Designing a minibinder for a phage tail assembly chaperone

The target is a phage tail assembly chaperone from Azospirillaceae, or possibly one domain of it. Its binding site combines an exposed beta strand with neighboring loops and helices.

Target sequence: MSGTAADEPQTADLSAHYYADYDPATGQFMAIHTRDPLSPLIEGVGVDGVGRKKVTDAQAATIWGSRLVDDDIVPKGDADLALQATAAAMDALREHRGYLLSLSDIRVLPDRWAAMTDTQRSAWALYRQALRDLPETCTTPASPIWPVPPT

Starting binder, 73 residues: GIREYDNIEEVLKEIKKLRKKYRKDLKKYFDIGYQIRIERKSSGKYDRYRIIFEYKDPEKRERLEKFFLSRLR

Predicted starting complex, target first:
């Protein structure tokens, strides 16, 4: 399948053409692209409003711990990292909350619900409502206090 | 399907290696119009990386994806 490589003039390091997408307003990096070296991207902010910055292999490997400041790639500061960690913890909380709600769905099926006592129905309704409310009530998303399902 | 990875440095190295090894085949079957985008998905204390293959024609995109995923570890 593979032909000879002799007719390819720009050889070995051509595959090292990485570009990072950034938000021009904040300097936050959003993605990495790699392309055929013969089809490079133009650096700068395009018509879509997304900035593109050519980066080295080493920069690409650490790009999400960095931001762009005046065309320089610099490490994120402690405040940026803390906000990022809190947002990630909240996303993880919402994902696990969705899983727990999904596990409880069988309890609210009409035949299962109708067979419960009033106390059982109330307990499951309260449990599910506590799960739905958790993202709004939780102040420690990295260590949330999870509602306990009824027995 | 899309594969997720824990180590972005290894992913970048493997993509680079495959593009070098199969450069002629990739150019022949997909021309120079394909792009590989890598996105991070954060989940609290760890990151996962998703490789997204971009091409105008959905069938060629699917073939590009199969080409790389069958050869990536």
């Amino acid at each position: 399948m593979s032909g000879t490589a002799a007719d390819e003039p720009q050889t070995a390091d051509l595959s090292a053409h990485y570009y990072a997408d950034y938000d021009p307003a904040t300097g936050q990096f959003m993605a990495i692209h790699t392309r055929d070296p013969l089809s490079p991207l133009i650096e700068g902010v395009g018509v879509d409003g997304v900035g593109r910055k050519k980066v080295t292999d080493a920069q690409a490997a650490t790009i999400w711990g960095s931001r762009l400041v005046d065309d320089d790639i610099v490490p994120k500061g402690d405040a940026d990292l803390a906000l990022q960690a809190t947002a990630a913890a909240m996303d993880a909380l919402r994902e696990h909350r969705g899983y727990l709600l999904s596990l409880s769905d069988i309890r609210v099926l009409p035949d299962r619900w109708a067979a419960m006592t009033d106390t059982q129905r109330s307990a499951w309704a309260l449990y599910r409502q506590a799960l739905r409310d958790l993202p709004e009530t939780c102040t420690t998303p990295a260590s949330p206090i999870w509602p306990v399902p009824p027995t | 399907g899309i594969r997720e990875y824990d180590n972005i440095e290894e992913v970048l190295k493997e993509i680079k290696k495959l593009r070098k090894k199969y450069r002629k085949d990739l150019k022949k079957y997909f021309d120079i119009g394909y792009q590989i985008r890598i996105e991070r998905k954060s989940s609290g204390k760890y990151d996962r990386y998703r490789i997204i293959f971009e091409y105008k024609d959905p069938e060629k995109r699917e073939r590009l994806e199969k080409f790389f995923l069958s050869r990536l570890r």

The binder pairs its first strand with the target's strand and lays its first helix alongside. All structures and binding effects here are computed estimates that experiments would have to confirm. Each candidate is made from, and compared with, the best design so far, called the incumbent.

What follows from E to S at position 9, Y to F at position 29 and E to D at position 54? Predicted binding is reduced. Binder E9 in the helix and E54 in the second strand originally just graze target A61 and H33, respectively, while binder Y29 has no lasting contact. The candidate cannot be placed reliably, so the cause is unclear.

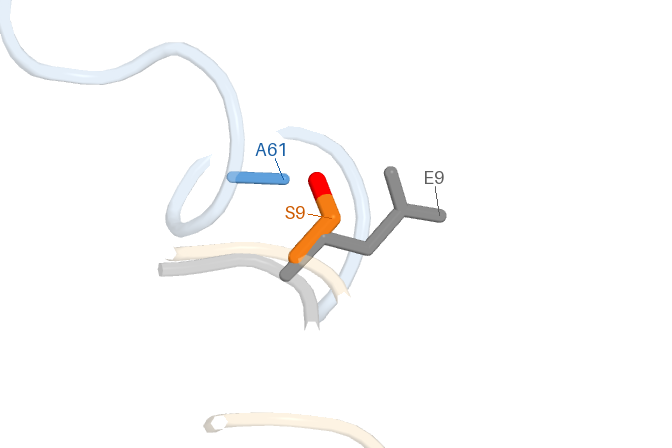
E to S at position 9 beside target A61, with the old side chain gray, the new one orange and the target blue. The close-ups each come from a single predicted structure, whose polar contacts are dashed; the text goes by what most predictions agree on, which may be fewer bonds.

How does G to D at position 33 fare? Predicted binding is improved, and this candidate becomes the incumbent. Neither loop residue holds a contact with the target, so contacts offer no explanation. Aspartate may restrict a loop that glycine leaves flexible.

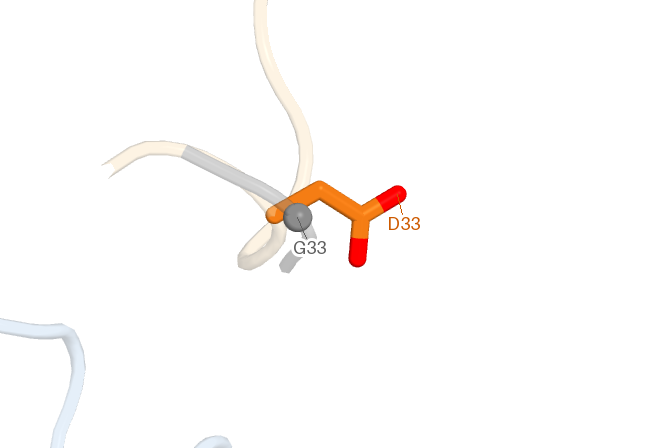
G to D at position 33, with no target residue near enough to draw.

What about R to L at position 23 with S to Y at position 42? The pair reduces predicted binding. In the helix, leucine loses the arginine's contact with target L14, while the loop tyrosine rests on target A88 as serine does. The lost helix contact is a plausible cause, though the edits are not separated.

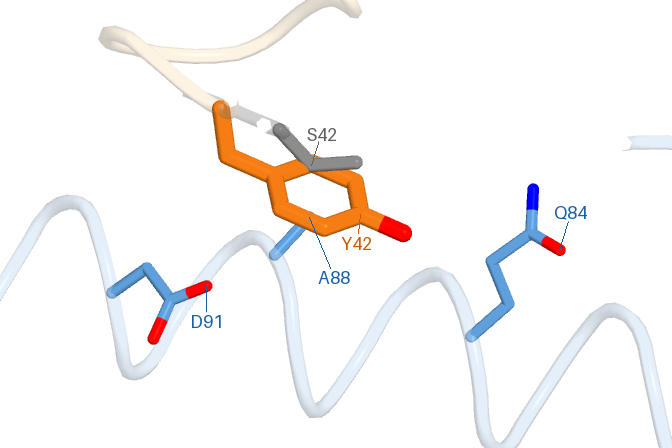
S to Y at position 42 near target Q84, A88 and D91.

What happens with R to Q at position 19 and R to W at position 40? Predicted binding is improved, and both edits carry forward. In the helix, glutamine hydrogen bonds to target T34, replacing the arginine's contacts with target R35. On the strand, R40 lies against target W64 and Q84, near the like charge of target K76. Tryptophan removes that charge, spreads over target F29 through I32, I63 and W64, and hydrogen bonds to the target backbone at F29 and M30. Either edit could supply the gain.

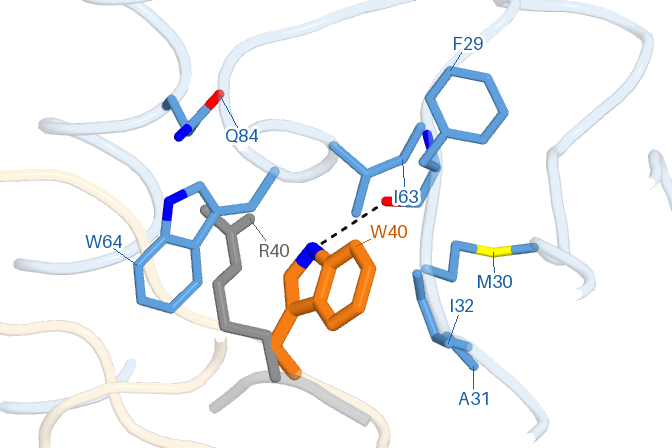
R to W at position 40 among target F29, M30, A31, I32, I63, W64 and Q84.

What does K to I at position 24 do? It reduces predicted binding. Neither side chain steadily touches the target, but the neighboring binder R23 loses its salt bridges to target E8 and D36, suggesting an indirect effect along the helix.

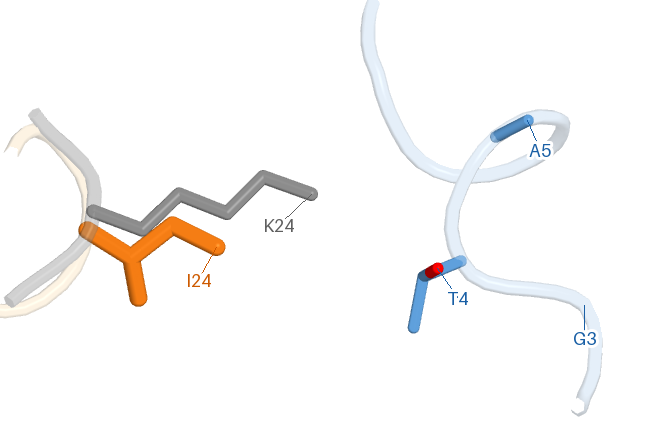
K to I at position 24 with target G3, T4 and A5.

How do Y to W at position 34, Q to H at position 35 and R to A at position 48 fare together? Predicted binding is greatly reduced. The loop tryptophan gains contacts with target R35 and D36, and the histidine hydrogen bonds to target H33 instead of R35. However, alanine removes the second strand's salt bridge to target E95, and binder W40 loses its hydrogen bonds to the target backbone. These losses may outweigh the gains.

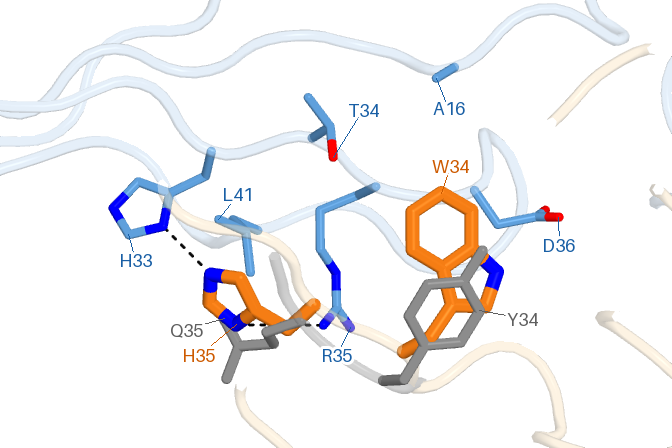
Q to H at position 35 and Y to W at position 34 near target H33, R35, D36 and L41.

What is the effect of R to N at position 23? Predicted binding is reduced. Arginine reaches from the helix to target E8, D36 and L14, whereas the short, neutral asparagine keeps none of these contacts. A new salt bridge from binder K27 to target D36 apparently fails to compensate.

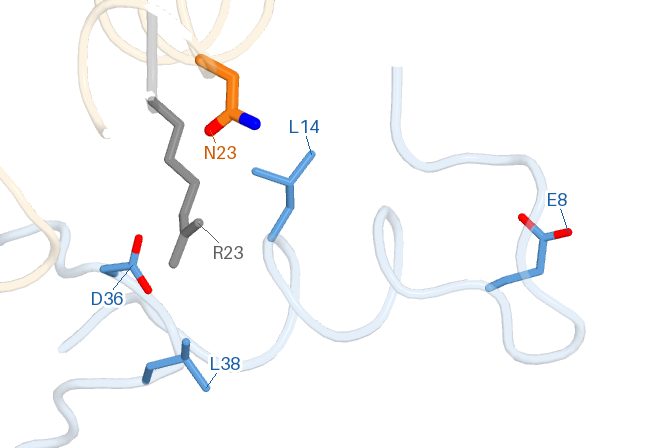
R to N at position 23 with target E8, L14, D36 and L38.

What comes of Q to N at position 35, W to R at position 40 and S to E at position 42? Together they improve predicted binding, giving a new incumbent. On the strand, asparagine keeps the hydrogen bond to target R35 and adds one to target H33, while binder Y34 gains a backbone hydrogen bond to target R35. The loop glutamate only brushes target D91, much as serine brushes target A88. The restored R40 gives up most of tryptophan's broad packing, so more contact need not mean a better design.

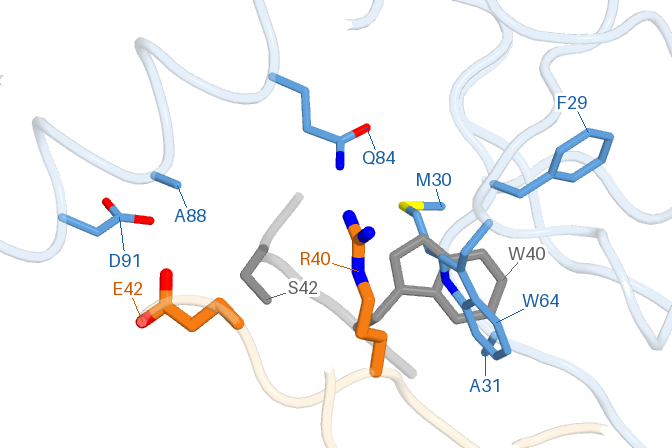
W to R at position 40 and S to E at position 42 near target M30, W64, Q84, A88 and D91.

What about N to A at position 35 with R to E at position 40? Predicted binding is sharply reduced. Alanine cannot make asparagine's hydrogen bonds to target H33 and R35, and binder Y34 loses its backbone bond too. Glutamate still lies against target W64, and any benefit from reversing the charge near target K76 does not rescue the pair.

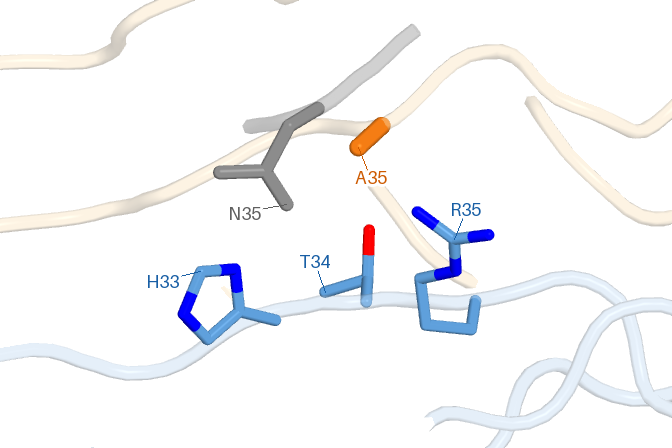
N to A at position 35 beside target H33, T34 and R35.

What follows from E to A at position 39, R to V at position 40 and Y to T at position 49? Predicted binding is greatly reduced, and no dependable bound arrangement emerges. In the incumbent, E39 only skims the target, but R40 and Y49 both lean on target W64. Shortening both may leave that ring poorly covered.

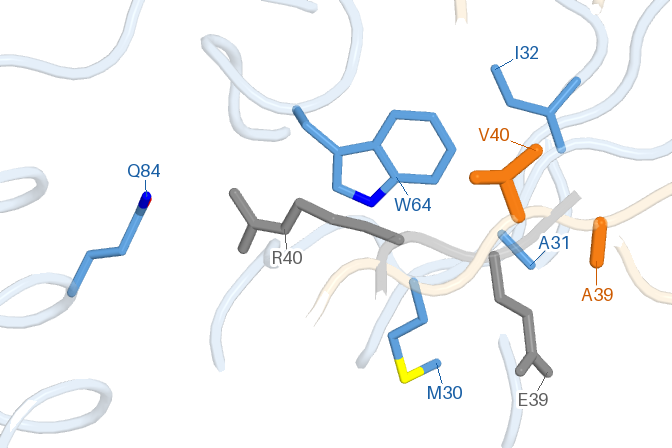
R to V at position 40 and E to A at position 39, overlaid on the incumbent's pose near target M30, A31 and W64.

How does N to Q at position 35 fare alone? It reduces predicted binding. Glutamine still hydrogen bonds to target H33 and R35, but binder Y34 loses its backbone bond and binder L12 leaves target I32. This isolates a benefit of asparagine, whose shorter reach may let the neighboring backbone settle better.

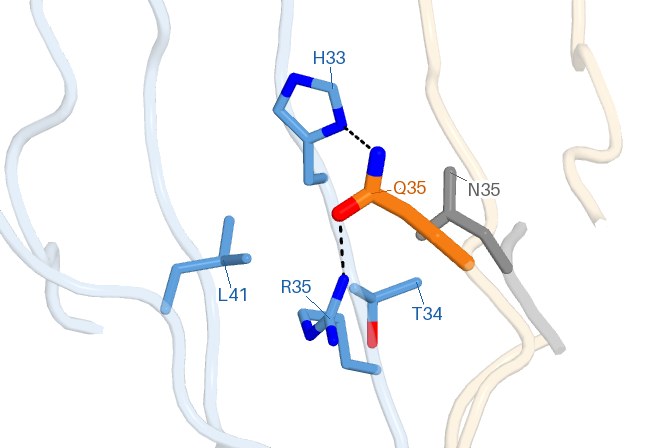
N to Q at position 35 with target H33, T34, R35 and L41.

What happens with L to K at position 12, I to P at position 36 and E to Y at position 39? Predicted binding is strongly reduced, leaving the binder's placement uncertain. Lysine brings a charge where leucine nestles against target Y18, I32 and A60. Proline lacks a backbone NH and may disrupt strand pairing with target T34, while tyrosine adds bulk at a marginal contact. Any of these could contribute.

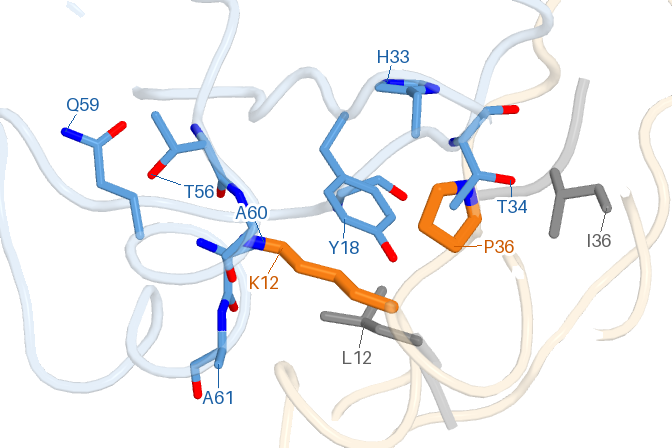
L to K at position 12 and I to P at position 36, overlaid on the incumbent's pose near target Y18, I32, T34 and A60.

What about L to Q at position 12, Q to T at position 19 and I to A at position 36? Predicted binding is essentially unchanged, and the incumbent stays. Binder Q12 trades some of leucine's packing for hydrogen bonds to target W64 and the backbone of target A60. Threonine loses the hydrogen bond to target T34, but alanine preserves backbone pairing with that residue. Gains and losses may cancel.

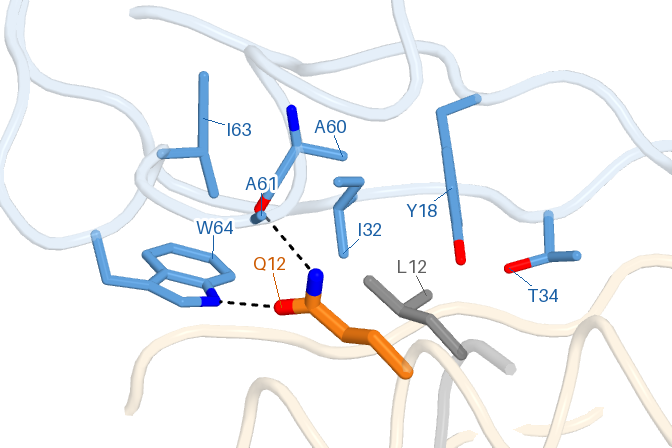
L to Q at position 12 among target Y18, I32, A60 and W64.

How do K to R at position 16, I to V at position 36 and R to H at position 37 fare? They greatly reduce predicted binding. The strand edits preserve pairing with target T34 and packing against target A31 and H33. In the helix, arginine bonds to the backbone of target L14 instead of A16 and loses lysine's salt bridge to target D57. That shift is a likely contributor, though it is not tested alone.

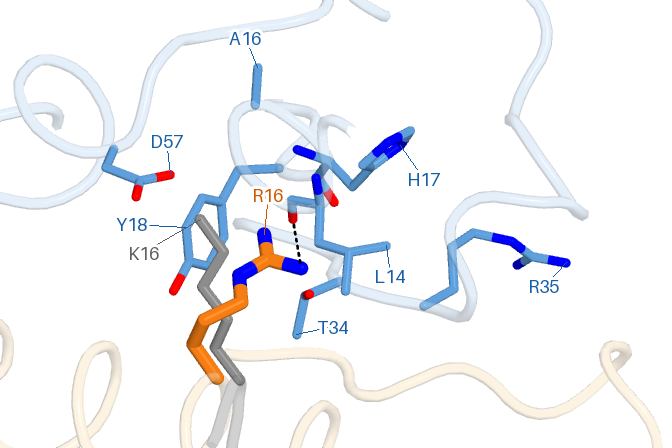
K to R at position 16 near target L14, A16, Y18 and D57.

What results from Q to R at position 19, I to G at position 32 and N to Q at position 35? Predicted binding is much reduced. Arginine swaps the hydrogen bond to target T34 for contact with target R35, and glycine gives up the loop isoleucine's hold on target D36, L38 and S39. Both may add to the cost that glutamine at position 35 carries alone.

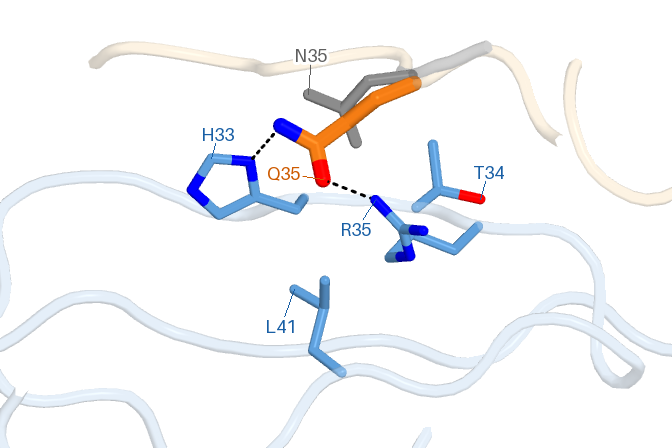
N to Q at position 35 beside target H33, T34, R35 and L41.

What do L to K at position 12, E to P at position 39 and Y to M at position 49 do? They severely reduce predicted binding, with no trustworthy model of the complex. Lysine again replaces a nonpolar contact, proline may distort the first strand, and methionine removes the aromatic ring that meets target W64. Their separate costs are unknown.

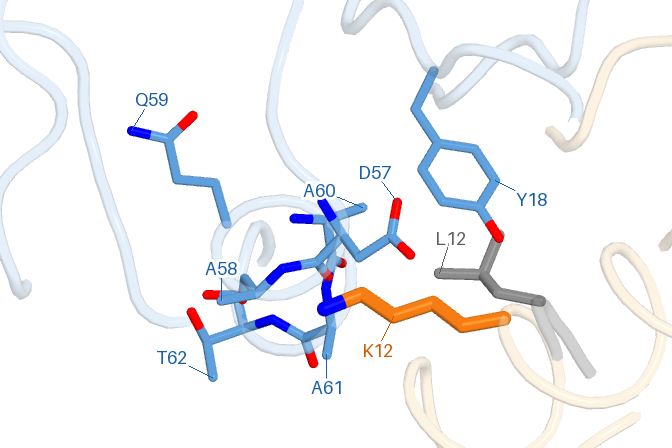
L to K at position 12, overlaid on the incumbent's pose near target Y18, D57, A60 and A61.

What comes of Y to R at position 34, E to L at position 42 and Y to F at position 49? Predicted binding is greatly reduced, and the binder has no reliable placement. Arginine may be repelled by target R35, to which binder Y34 makes a backbone bond. Leucine replaces a glancing contact with target D91, and phenylalanine drops the hydroxyl from the ring against target W64. No single cause can be assigned.

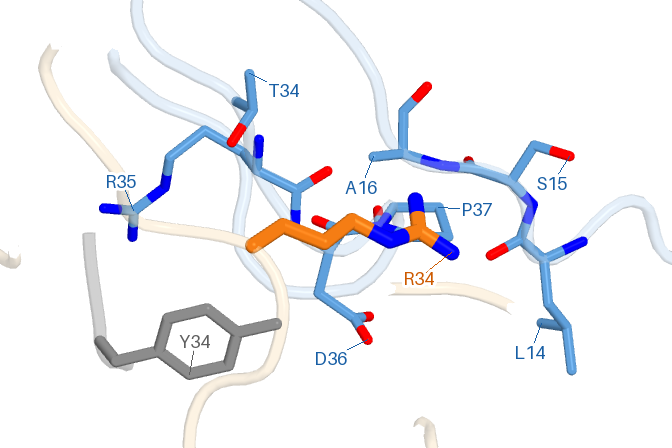
Y to R at position 34, overlaid on the incumbent's pose near target T34, R35 and D36.

How does R to H at position 23 compare? Predicted binding is reduced. Histidine hydrogen bonds to target D36 but loses the salt bridge and the contact with target L14. As with leucine and asparagine, the result suggests that this position benefits from arginine's length and charge.

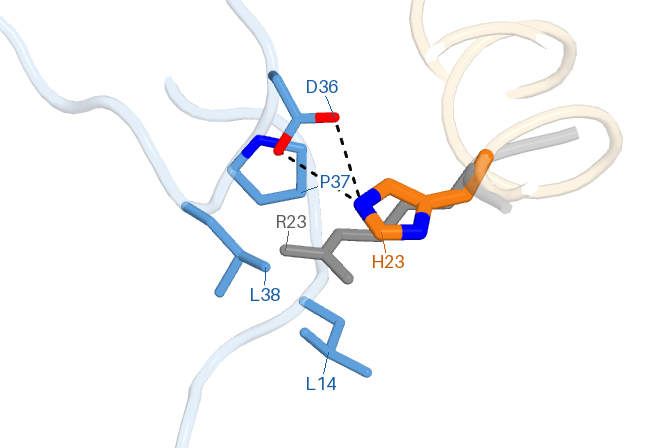
R to H at position 23 with target L14, D36, P37 and L38.

What does Y to W at position 34 do alone? Predicted binding is about unchanged, so the edit is not kept. Tryptophan retains the backbone bond to target R35 and adds packing against target R35 and D36, while binder Q19 shifts from target T34 to L14 and A16. Either aromatic residue seems to suit this loop.

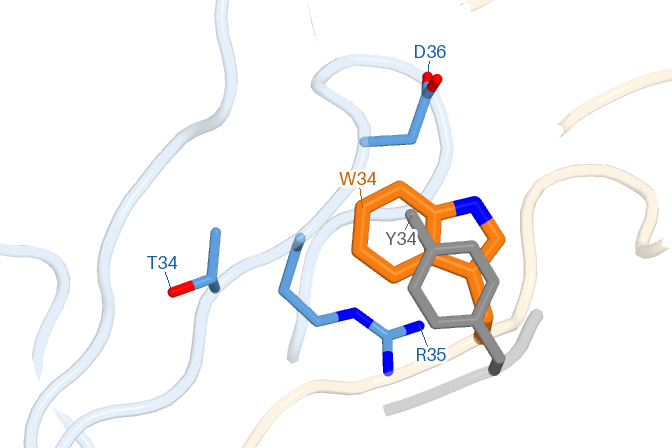
Y to W at position 34 beside target T34, R35 and D36.

The best design carries R to Q at position 19, G to D at position 33, Q to N at position 35 and S to E at position 42, with the original arginine back at position 40. Its predicted binding is greatly improved over the start, and its interface is modelled with confidence.

Final binder: GIREYDNIEEVLKEIKKLQKKYRKDLKKYFDIDYNIRIERKESGKYDRYRIIFEYKDPEKRERLEKFFLSRLR

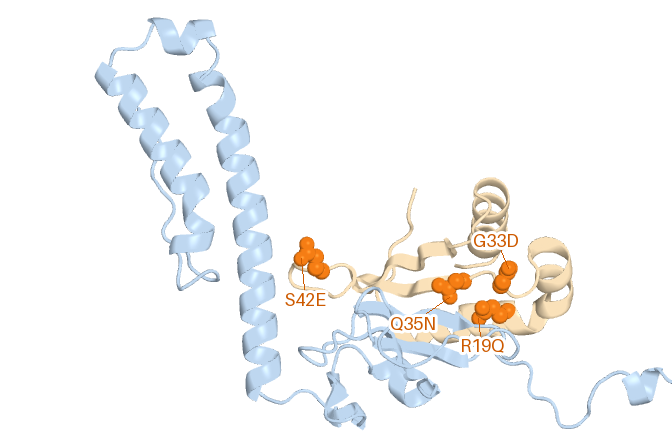
The final complex, with the target pale blue, the binder pale orange and side chains that differ from the start as orange spheres.

The predictions favor a binder whose backbone at positions 36 and 38 pairs with target T34 and I32, with asparagine at position 35 bonding to target H33 and R35. In the preceding binder loop, they favor aspartate over glycine at 33 and accept tyrosine or tryptophan at 34, while isoleucine at 32 supplies packing. Along the helix, arginine at 23 is preferred for reaching target D36 and L14. Evidence from combined edits also supports lysine at 16 for target D57, an uncharged residue at 12 near target Y18 and I32, and a neutral polar residue at 19. Large side chains, arginine or tryptophan at 40 and tyrosine at 49, cover target W64.

The predictions disfavor shortening binder R23, lengthening N35 and replacing K24 with isoleucine. Proline in the pairing strand, lysine at 12 and small residues facing target W64 also look best avoided, although each appears only alongside other edits.